# Reading a nanobody interface with ribosomal protein uS10

The starting design is a nanobody that sits against a helix and a neighbouring strand of its target, small ribosomal subunit protein uS10.

Target: MSSKARIKLTGRDVQKLDELCKQIKDIAEKFGVSVKGPVPMPTKRLRIPVLKTPNGSGTGHGNATWDHWEMRIHKRLLDVGADQRTLRYIMKIEIPEDVNIQIQLIE

Starting nanobody: EVQLVESGGGLVQPGGSLTLSCAASGFTVSNYAMAWYRQAPGKKRELVAGIFINYVTIYMDSVKGRFTISRDNAKNSVYLQMNSLRAEDTAVYYCATNGGEYRHVISLGGNEPLWGQGTLVTVSS

Computed backbone of the complex, before any changes:
């Protein structure tokens, strides 16, 4: 017998994630169901080496240097009561292309 | 080899009914949360209905009461019964699931790694 829905949000833009978490929390409060969170989860860091200064534009002694730009994947976790009306409203949320929202039933 | 194959799409008049089937091979559907998604031309893919391992179902608001998702473990298949069809239901319908540690999860945005090829449903007079 499920009593909670665990909702995990992931994305690159913290502001979008926090706005979505607020929408989910507002929906849960509107229908009087319990809500825990949002809880930030450990940030996943993706380091991508990029050649910053190409060496090979001639016969000079230029140095190839490497740079890294970092893509951080932020995560938020909320638990809400497994109310069908609440879940239907959460499913209506417009999801930005760079955000993923997952639902798992727990307990 | 793991596959999902959708079937049952076609042309139907408004108010009509269709049953979509999703046959799975290479895994047992009863161990996975399964979902139907649809995508109309020029629109984002959207979750239509889902069935969790424990048989709890979820539906998008516009299809609640009209569509029914079900699972037949003996045939290793998932179905979407679509009644009272409307022109707005016209789309390619996809069956999808997650694997491994995410088998309990349904994604709202449709980022599942395993998809079928889709089946076209056209609702027009």
């Amino acid at each position: 017998m499920s009593s909670k829905a665990r909702i995990k949000l992931t994305g690159r833009d913290v502001q979008k994630l926090d706005e979505l978490c607020k929408q989910i929390k507002d929906i849960a409060e509107k229908f009087g169901v319990s809500v825990k969170g949002p809880v930030p989860m450990p940030t996943k860091r993706l380091r991508i080496p990029v050649l910053k200064t190409p060496n090979g534009s001639g016969t000079g002694h230029g140095n190839a240097t490497w740079d890294h730009w970092e893509m951080r994947i932020h995560k938020r976790l909320l638990d809400v009561g497994a109310d069908q009306r609440t879940l239907r409203y959460i499913m209506k949320i417009e999801i930005p292309e760079d955000v993923n929202i997952q639902i798992q039933l727990i307990e | 080899e793991v596959q999902l194959v959708e079937s049952g799409g076609g042309l139907v008049q408004p108010g009509g009914s269709l049953t979509l089937s999703c046959a799975a091979s290479g895994f047992t559907v009863s161990n996975y949360a399964m979902a139907w998604y649809r995508q109309a031309p020029g629109k984002k893919r959207e979750l239509v209905a889902g069935i969790f391992i424990n048989y709890v179902t979820i539906y998008m608001d516009s299809v609640k009461g009209r569509f029914t998702i079900s699972r037949d473990n003996a045939k290793n298949s998932v179905y979407l019964q679509m009644n009272s069809l409307r022109a707005e239901d016209t789309a390619v319908y996809y069956c999808a699931t997650n694997g491994g540690e995410y088998r309990h999860v349904i994604s709202l945005g449709g980022n599942e790694p395993l998809w079928g090829q889709g089946t076209l449903v056209t609702v027009s007079s």

The nanobody's CDR3 loop runs along the strand, pairing backbones with target Ile101 and Ile103. CDR2 touches both strand and helix, while framework residues meet target Arg88, Met91 and Lys92 on the helix.

All structures and outcomes here are computed predictions, not measurements. Numbering is sequential along each chain, rather than by an antibody scheme, and residues belong to the nanobody unless marked as the target's. Each variant is compared with its parent, the best design so far.

## Valine in place of Ile106

Ile106 makes a backbone hydrogen bond with target Ile103. What happens with valine, one carbon smaller?

Prediction: The substitution is predicted to be very damaging, and no reliable binding pose emerges. Valine can make the same backbone bond, so the contacts do not explain this sensitivity in the starting design.

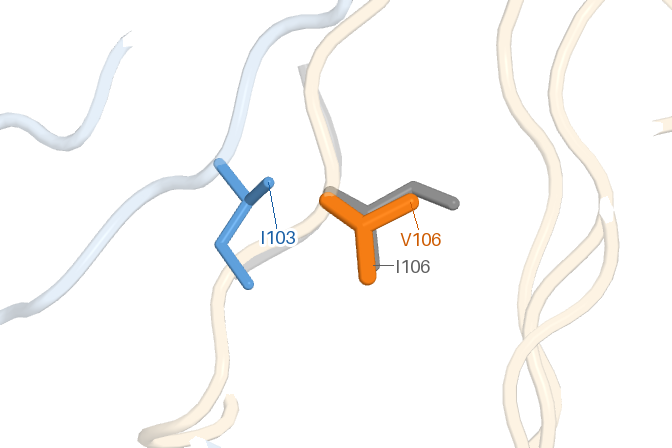
Valine (orange) in place of Ile106 (gray), beside target Ile103 (blue). Dashes in these pictures mark polar contacts in a single prediction; the text counts only contacts that most of the models share.

## Alanine in place of Val56, tyrosine in place of Leu108

Val56 rests on target Leu105, and Leu108 nestles among target Met91, Ile95, Ile101 and Ile103. What comes of shrinking the first to alanine and enlarging the second to tyrosine?

Prediction: Predicted binding is sharply reduced, leaving the pose uncertain. Tyrosine may be too bulky and polar for that hydrophobic pocket, though lost packing at position 56 could also matter.

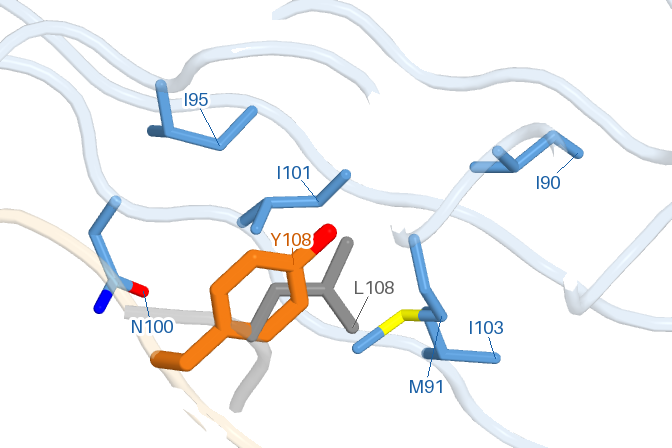
Tyrosine in place of Leu108, among target Ile90, Met91, Ile95, Ile101 and Ile103.

## Glycine in place of Tyr55

Tyr55, in CDR2, has no consistent contact with the target. Does removing its side chain matter?

Prediction: The modelled interface improves, and this variant becomes the parent. Gly55 has no lasting contact either, and Val105 stops packing against target Gln104, so contacts do not account for the gain. Glycine may let the loop turn more easily.

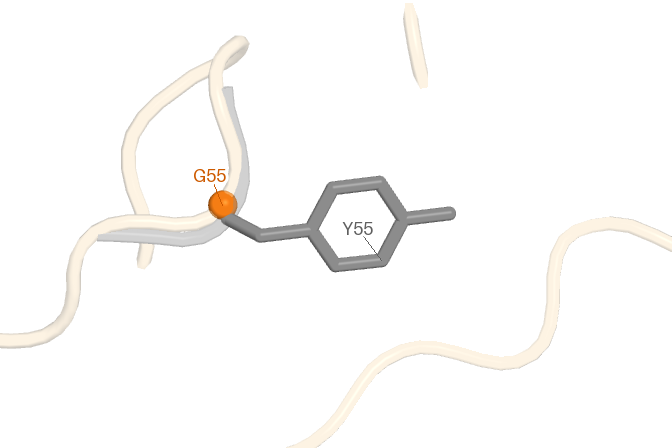
Glycine in place of Tyr55, with no target residue near enough to draw.

## Methionine in place of Phe52, proline in place of Ile106

Phe52 lies against target Ile103 and Leu105, on the strand that Ile106 pairs with. How do methionine and proline fare here?

Prediction: The predicted effect is strongly negative, and the nanobody cannot be placed with confidence. Proline lacks the amide hydrogen used in strand pairing and methionine lacks a flat ring, so either could be responsible.

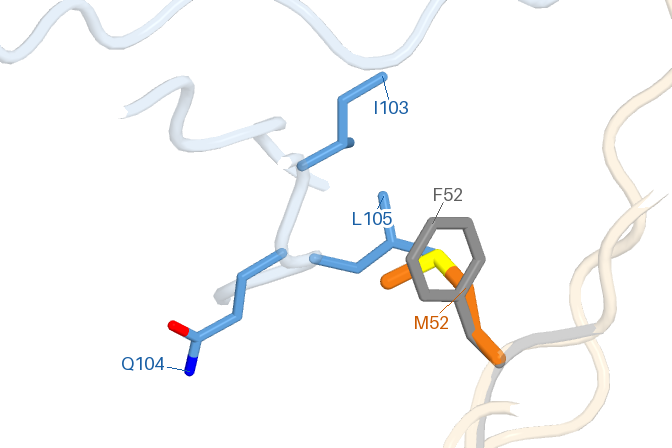
Methionine in place of Phe52, overlaid on the parent's pose near target Ile103, Gln104 and Leu105.

## Histidine in place of Ile106

Ile106 meets target Ile103 through its backbone. What if its side chain becomes histidine's polar ring?

Prediction: The modelled interface deteriorates severely, with no dependable pose. Histidine may support the loop's extended shape less well than a β-branched residue such as isoleucine.

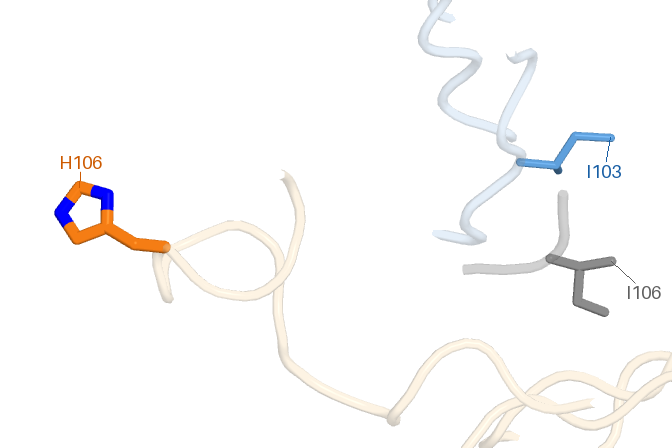
Histidine in place of Ile106, overlaid on the parent's pose beside target Ile103.

## Serine in place of Thr57, leucine in place of Tyr59

The backbone of Thr57 hydrogen-bonds to target Gln84, while Tyr59 grazes target Arg88 and Met91. What do the smaller serine and leucine do?

Prediction: Predicted binding is reduced. Ser57 keeps the bond, and Leu59 brushes only target Arg88. Met60 gains packing with target Met91, and Asp61 a salt bridge with target Lys92. These gains leave the decline unexplained, although the original side chains may help support CDR2.

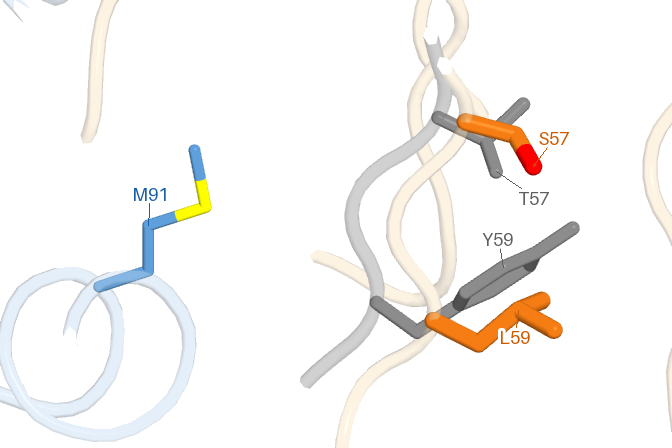
Serine in place of Thr57 and leucine in place of Tyr59, with target Met91.

## Leucine in place of Ser107

Ser107 lightly touches target Asn100, Ile101 and Gln102. How does a larger, hydrophobic leucine compare?

Prediction: The substitution is predicted to be damaging. Leu107 does pack against target Gln102, but covering a polar amide with hydrocarbon probably offers little reward.

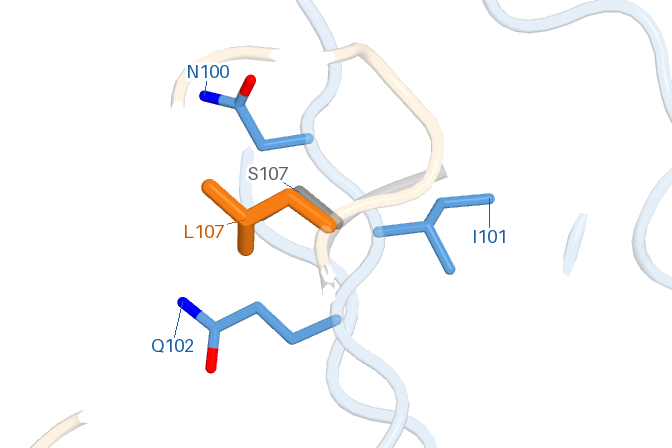
Leucine in place of Ser107, beside target Asn100, Ile101 and Gln102.

## Phenylalanine in place of Ile106, methionine in place of Leu108

Ile106 and Leu108 both pair with the target strand, and Leu108 also fills the pocket beside target Met91. What happens with hydrophobic residues of different shapes?

Prediction: Predicted binding is greatly reduced, and the pose is unresolved. Hydrophobicity alone seems insufficient at one or both positions.

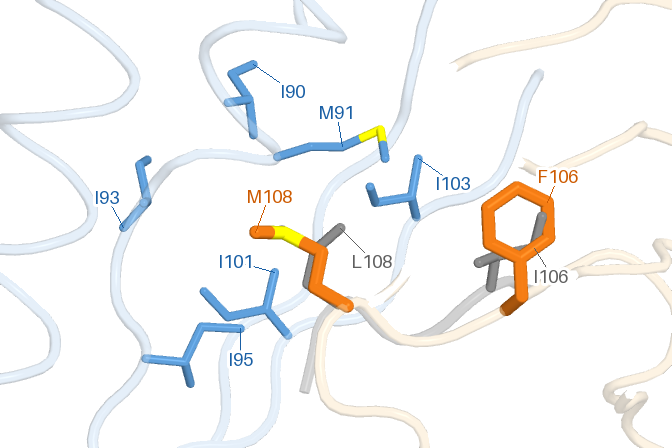
Phenylalanine in place of Ile106 and methionine in place of Leu108, near target Met91, Ile95, Ile101 and Ile103.

## Phenylalanine in place of Val56, glycine in place of His104

Val56 contacts target Leu105, and His104 leans on target Gln104. What follows from adding a ring at the first position and removing one at the second?

Prediction: The pair is predicted to be advantageous, and both substitutions are carried forward. Phe56 reaches target Ala82, Gln84 and Leu87 as well as Leu105, while Gly104 only skims the strand. Thr57 adds a hydrogen bond to target Gln84, Asp61 forms a salt bridge with target Lys92, and Val105 regains target Gln104. The ring plausibly fills space between helix and strand, but its contribution cannot be separated from glycine's.

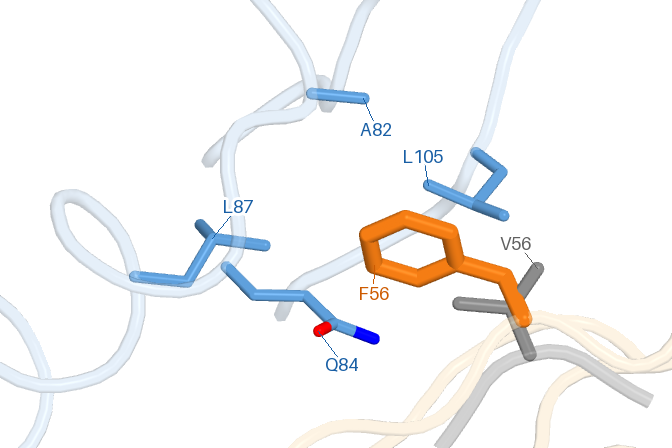
Phenylalanine in place of Val56, among target Ala82, Gln84, Leu87 and Leu105.

## Phenylalanine in place of both Ile106 and Leu108

Ile106 bonds to the backbone of target Ile103, and the pocket residue Leu108 to that of target Ile101. How does the new parent respond to aromatic rings at both sites?

Prediction: The predicted effect is large and negative, with no convincing pose. The rings may crowd the pocket or distort the strand pairing.

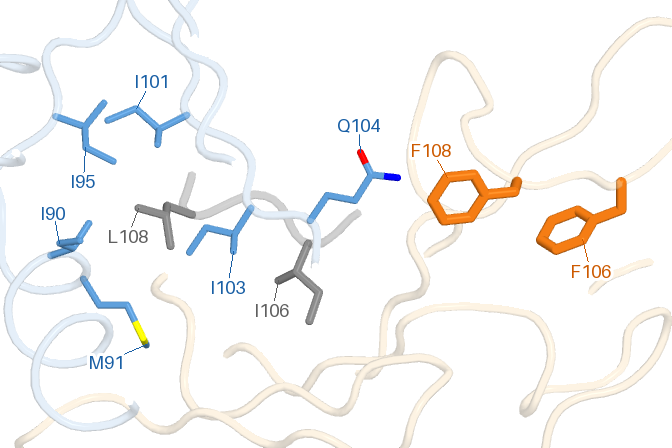
Phenylalanine in place of Ile106 and Leu108, overlaid on the parent's pose near target Met91, Ile95, Ile101 and Ile103.

## Tryptophan in place of Tyr59, aspartate in place of Ser107

Tyr59 makes glancing contact with target Arg88 and Met91, as Ser107 does with target Ile101 and Gln102. What do a larger ring and a negative charge bring?

Prediction: Together they are predicted to be very damaging, and the placement becomes unreliable. Tryptophan's bulk or the cost of partly burying aspartate could be the cause.

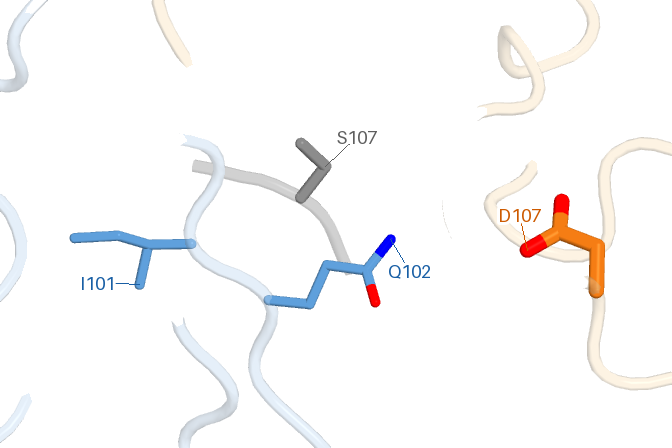
Aspartate in place of Ser107, overlaid on the parent's pose beside target Ile101 and Gln102.

## Methionine in place of Phe52, serine in place of Gly104

Phe52 covers target Ile103 and Leu105, while Gly104 scarcely meets the same strand. What changes with a flexible methionine and serine's hydroxyl?

Prediction: The modelled interface deteriorates markedly. Met52 keeps the same partners and Ser104 hydrogen-bonds to target Gln104, so the contacts reveal no obvious loss. Methionine may pack less snugly, or the loop may prefer glycine's freedom.

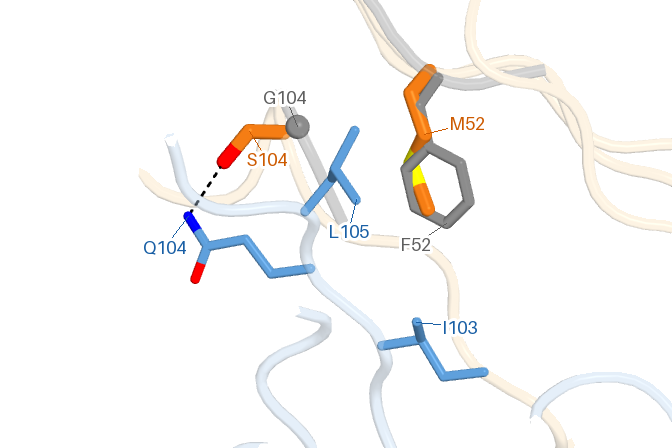
Methionine in place of Phe52 and serine in place of Gly104, with target Ile103, Gln104 and Leu105.

## Arginine in place of Phe56

Phe56 sits among target Ala82, Gln84, Leu87 and Leu105. How does a long, charged arginine fare there?

Prediction: Predicted binding is much reduced, and no trustworthy pose remains. This largely nonpolar patch probably cannot compensate for stripping water from a charge.

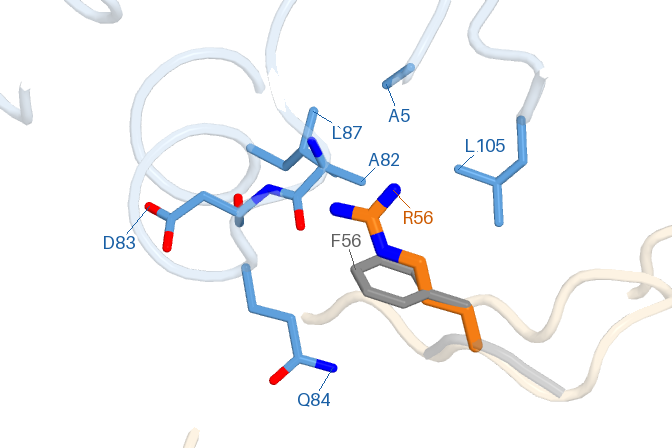
Arginine in place of Phe56, overlaid on the parent's pose near target Ala82, Gln84, Leu87 and Leu105.

## Valine in place of Ile106, asparagine in place of Gly109

Ile106 pairs with target Ile103, and Gly109 just reaches target Ile101. What happens when valine at the first position is combined with asparagine at the second?

Prediction: The pair is predicted to be tolerated, with essentially no change, and the parent is retained. Val106 keeps the backbone bond. Asn109 packs against target Ile95 and Asn100, hydrogen-bonding to the latter and to the backbone of target Val99 and Ile101. These contacts may offset the cost valine showed earlier, or the present parent may absorb it better.

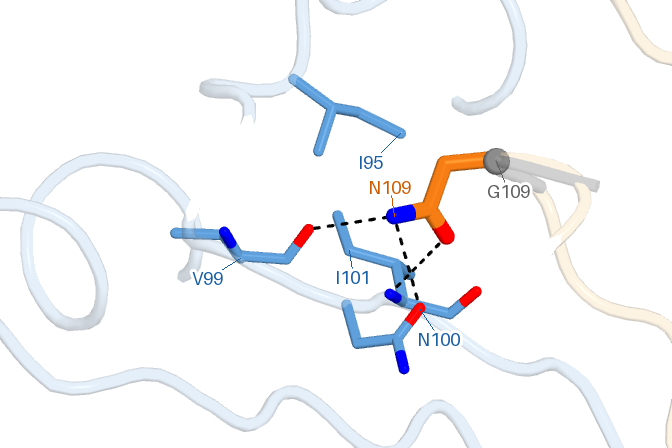
Asparagine in place of Gly109, among target Ile95, Val99, Asn100 and Ile101.

## Alanine in place of Pro113

Pro113, late in CDR3, makes no persistent target contact. Does exchanging its rigid ring for alanine have an effect?

Prediction: Predicted binding is improved, and the variant becomes the parent. Ala113 also lacks a steady contact, so the cause may be indirect, perhaps a less constrained CDR3.

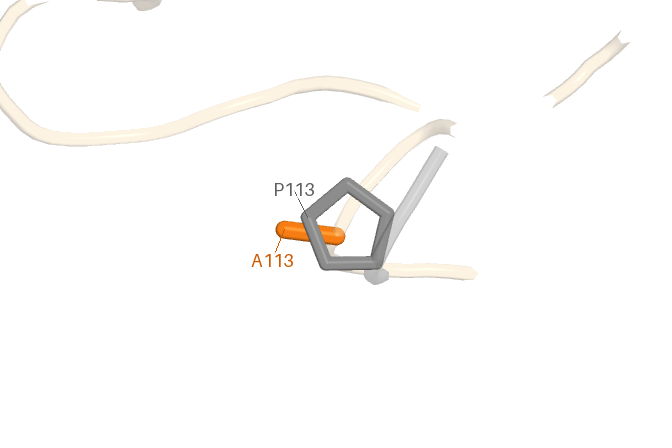
Alanine in place of Pro113, with no target residue close enough to show.

## Serine in place of Phe52

Phe52 presses against target Ile103 and Leu105. What results from a small, polar serine?

Prediction: The predicted effect is strongly negative, and the complex has no well-defined pose. Serine is probably too short and polar to cover these hydrophobic side chains.

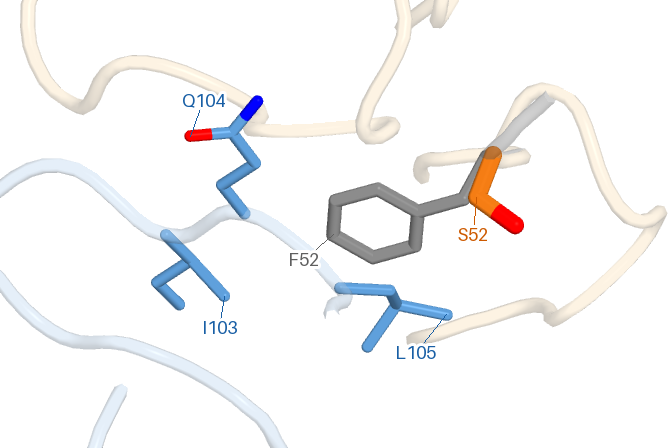
Serine in place of Phe52, overlaid on the parent's pose beside target Ile103, Gln104 and Leu105.

## The resulting design and what the target favors

The best design overall carries Gly55, Phe56, Gly104 and Ala113. Its interface is modelled with confidence, and its predicted binding is greatly improved over the start.

Final nanobody: EVQLVESGGGLVQPGGSLTLSCAASGFTVSNYAMAWYRQAPGKKRELVAGIFINGFTIYMDSVKGRFTISRDNAKNSVYLQMNSLRAEDTAVYYCATNGGEYRGVISLGGNEALWGQGTLVTVSS

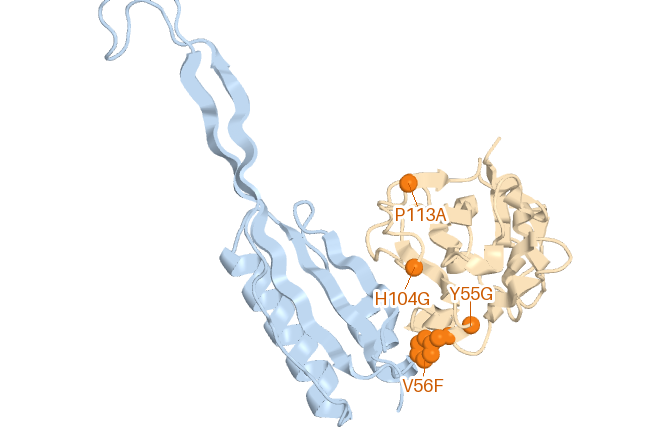
The whole final complex, with the target pale blue, the nanobody pale orange and side chains that differ from the start as orange spheres.

The predictions favor a binder that pairs with the target strand and covers the hydrophobic surface between strand and helix. In CDR3, Ile106 and Leu108 supply the backbone pairing, and leucine fits the pocket formed by target Met91, Ile95, Ile101 and Ile103. In CDR2, phenylalanine is favored at position 52, over target Ile103 and Leu105, and at position 56, reaching toward target Leu87. Along the helix, Leu47 and Ile58 meet target Met91 and Asp61 pairs with target Arg88 and Lys92, although no variant tests these positions.

Small residues are favored at positions 55 and 113, and possibly 104, perhaps because they let the loops settle. The predictions argue against serine at 52, arginine at 56, leucine at 107 and histidine at 106, where even valine is tolerated only alongside other changes. Replacing Leu108 or Tyr59 also looks risky, though that evidence comes entirely from paired substitutions.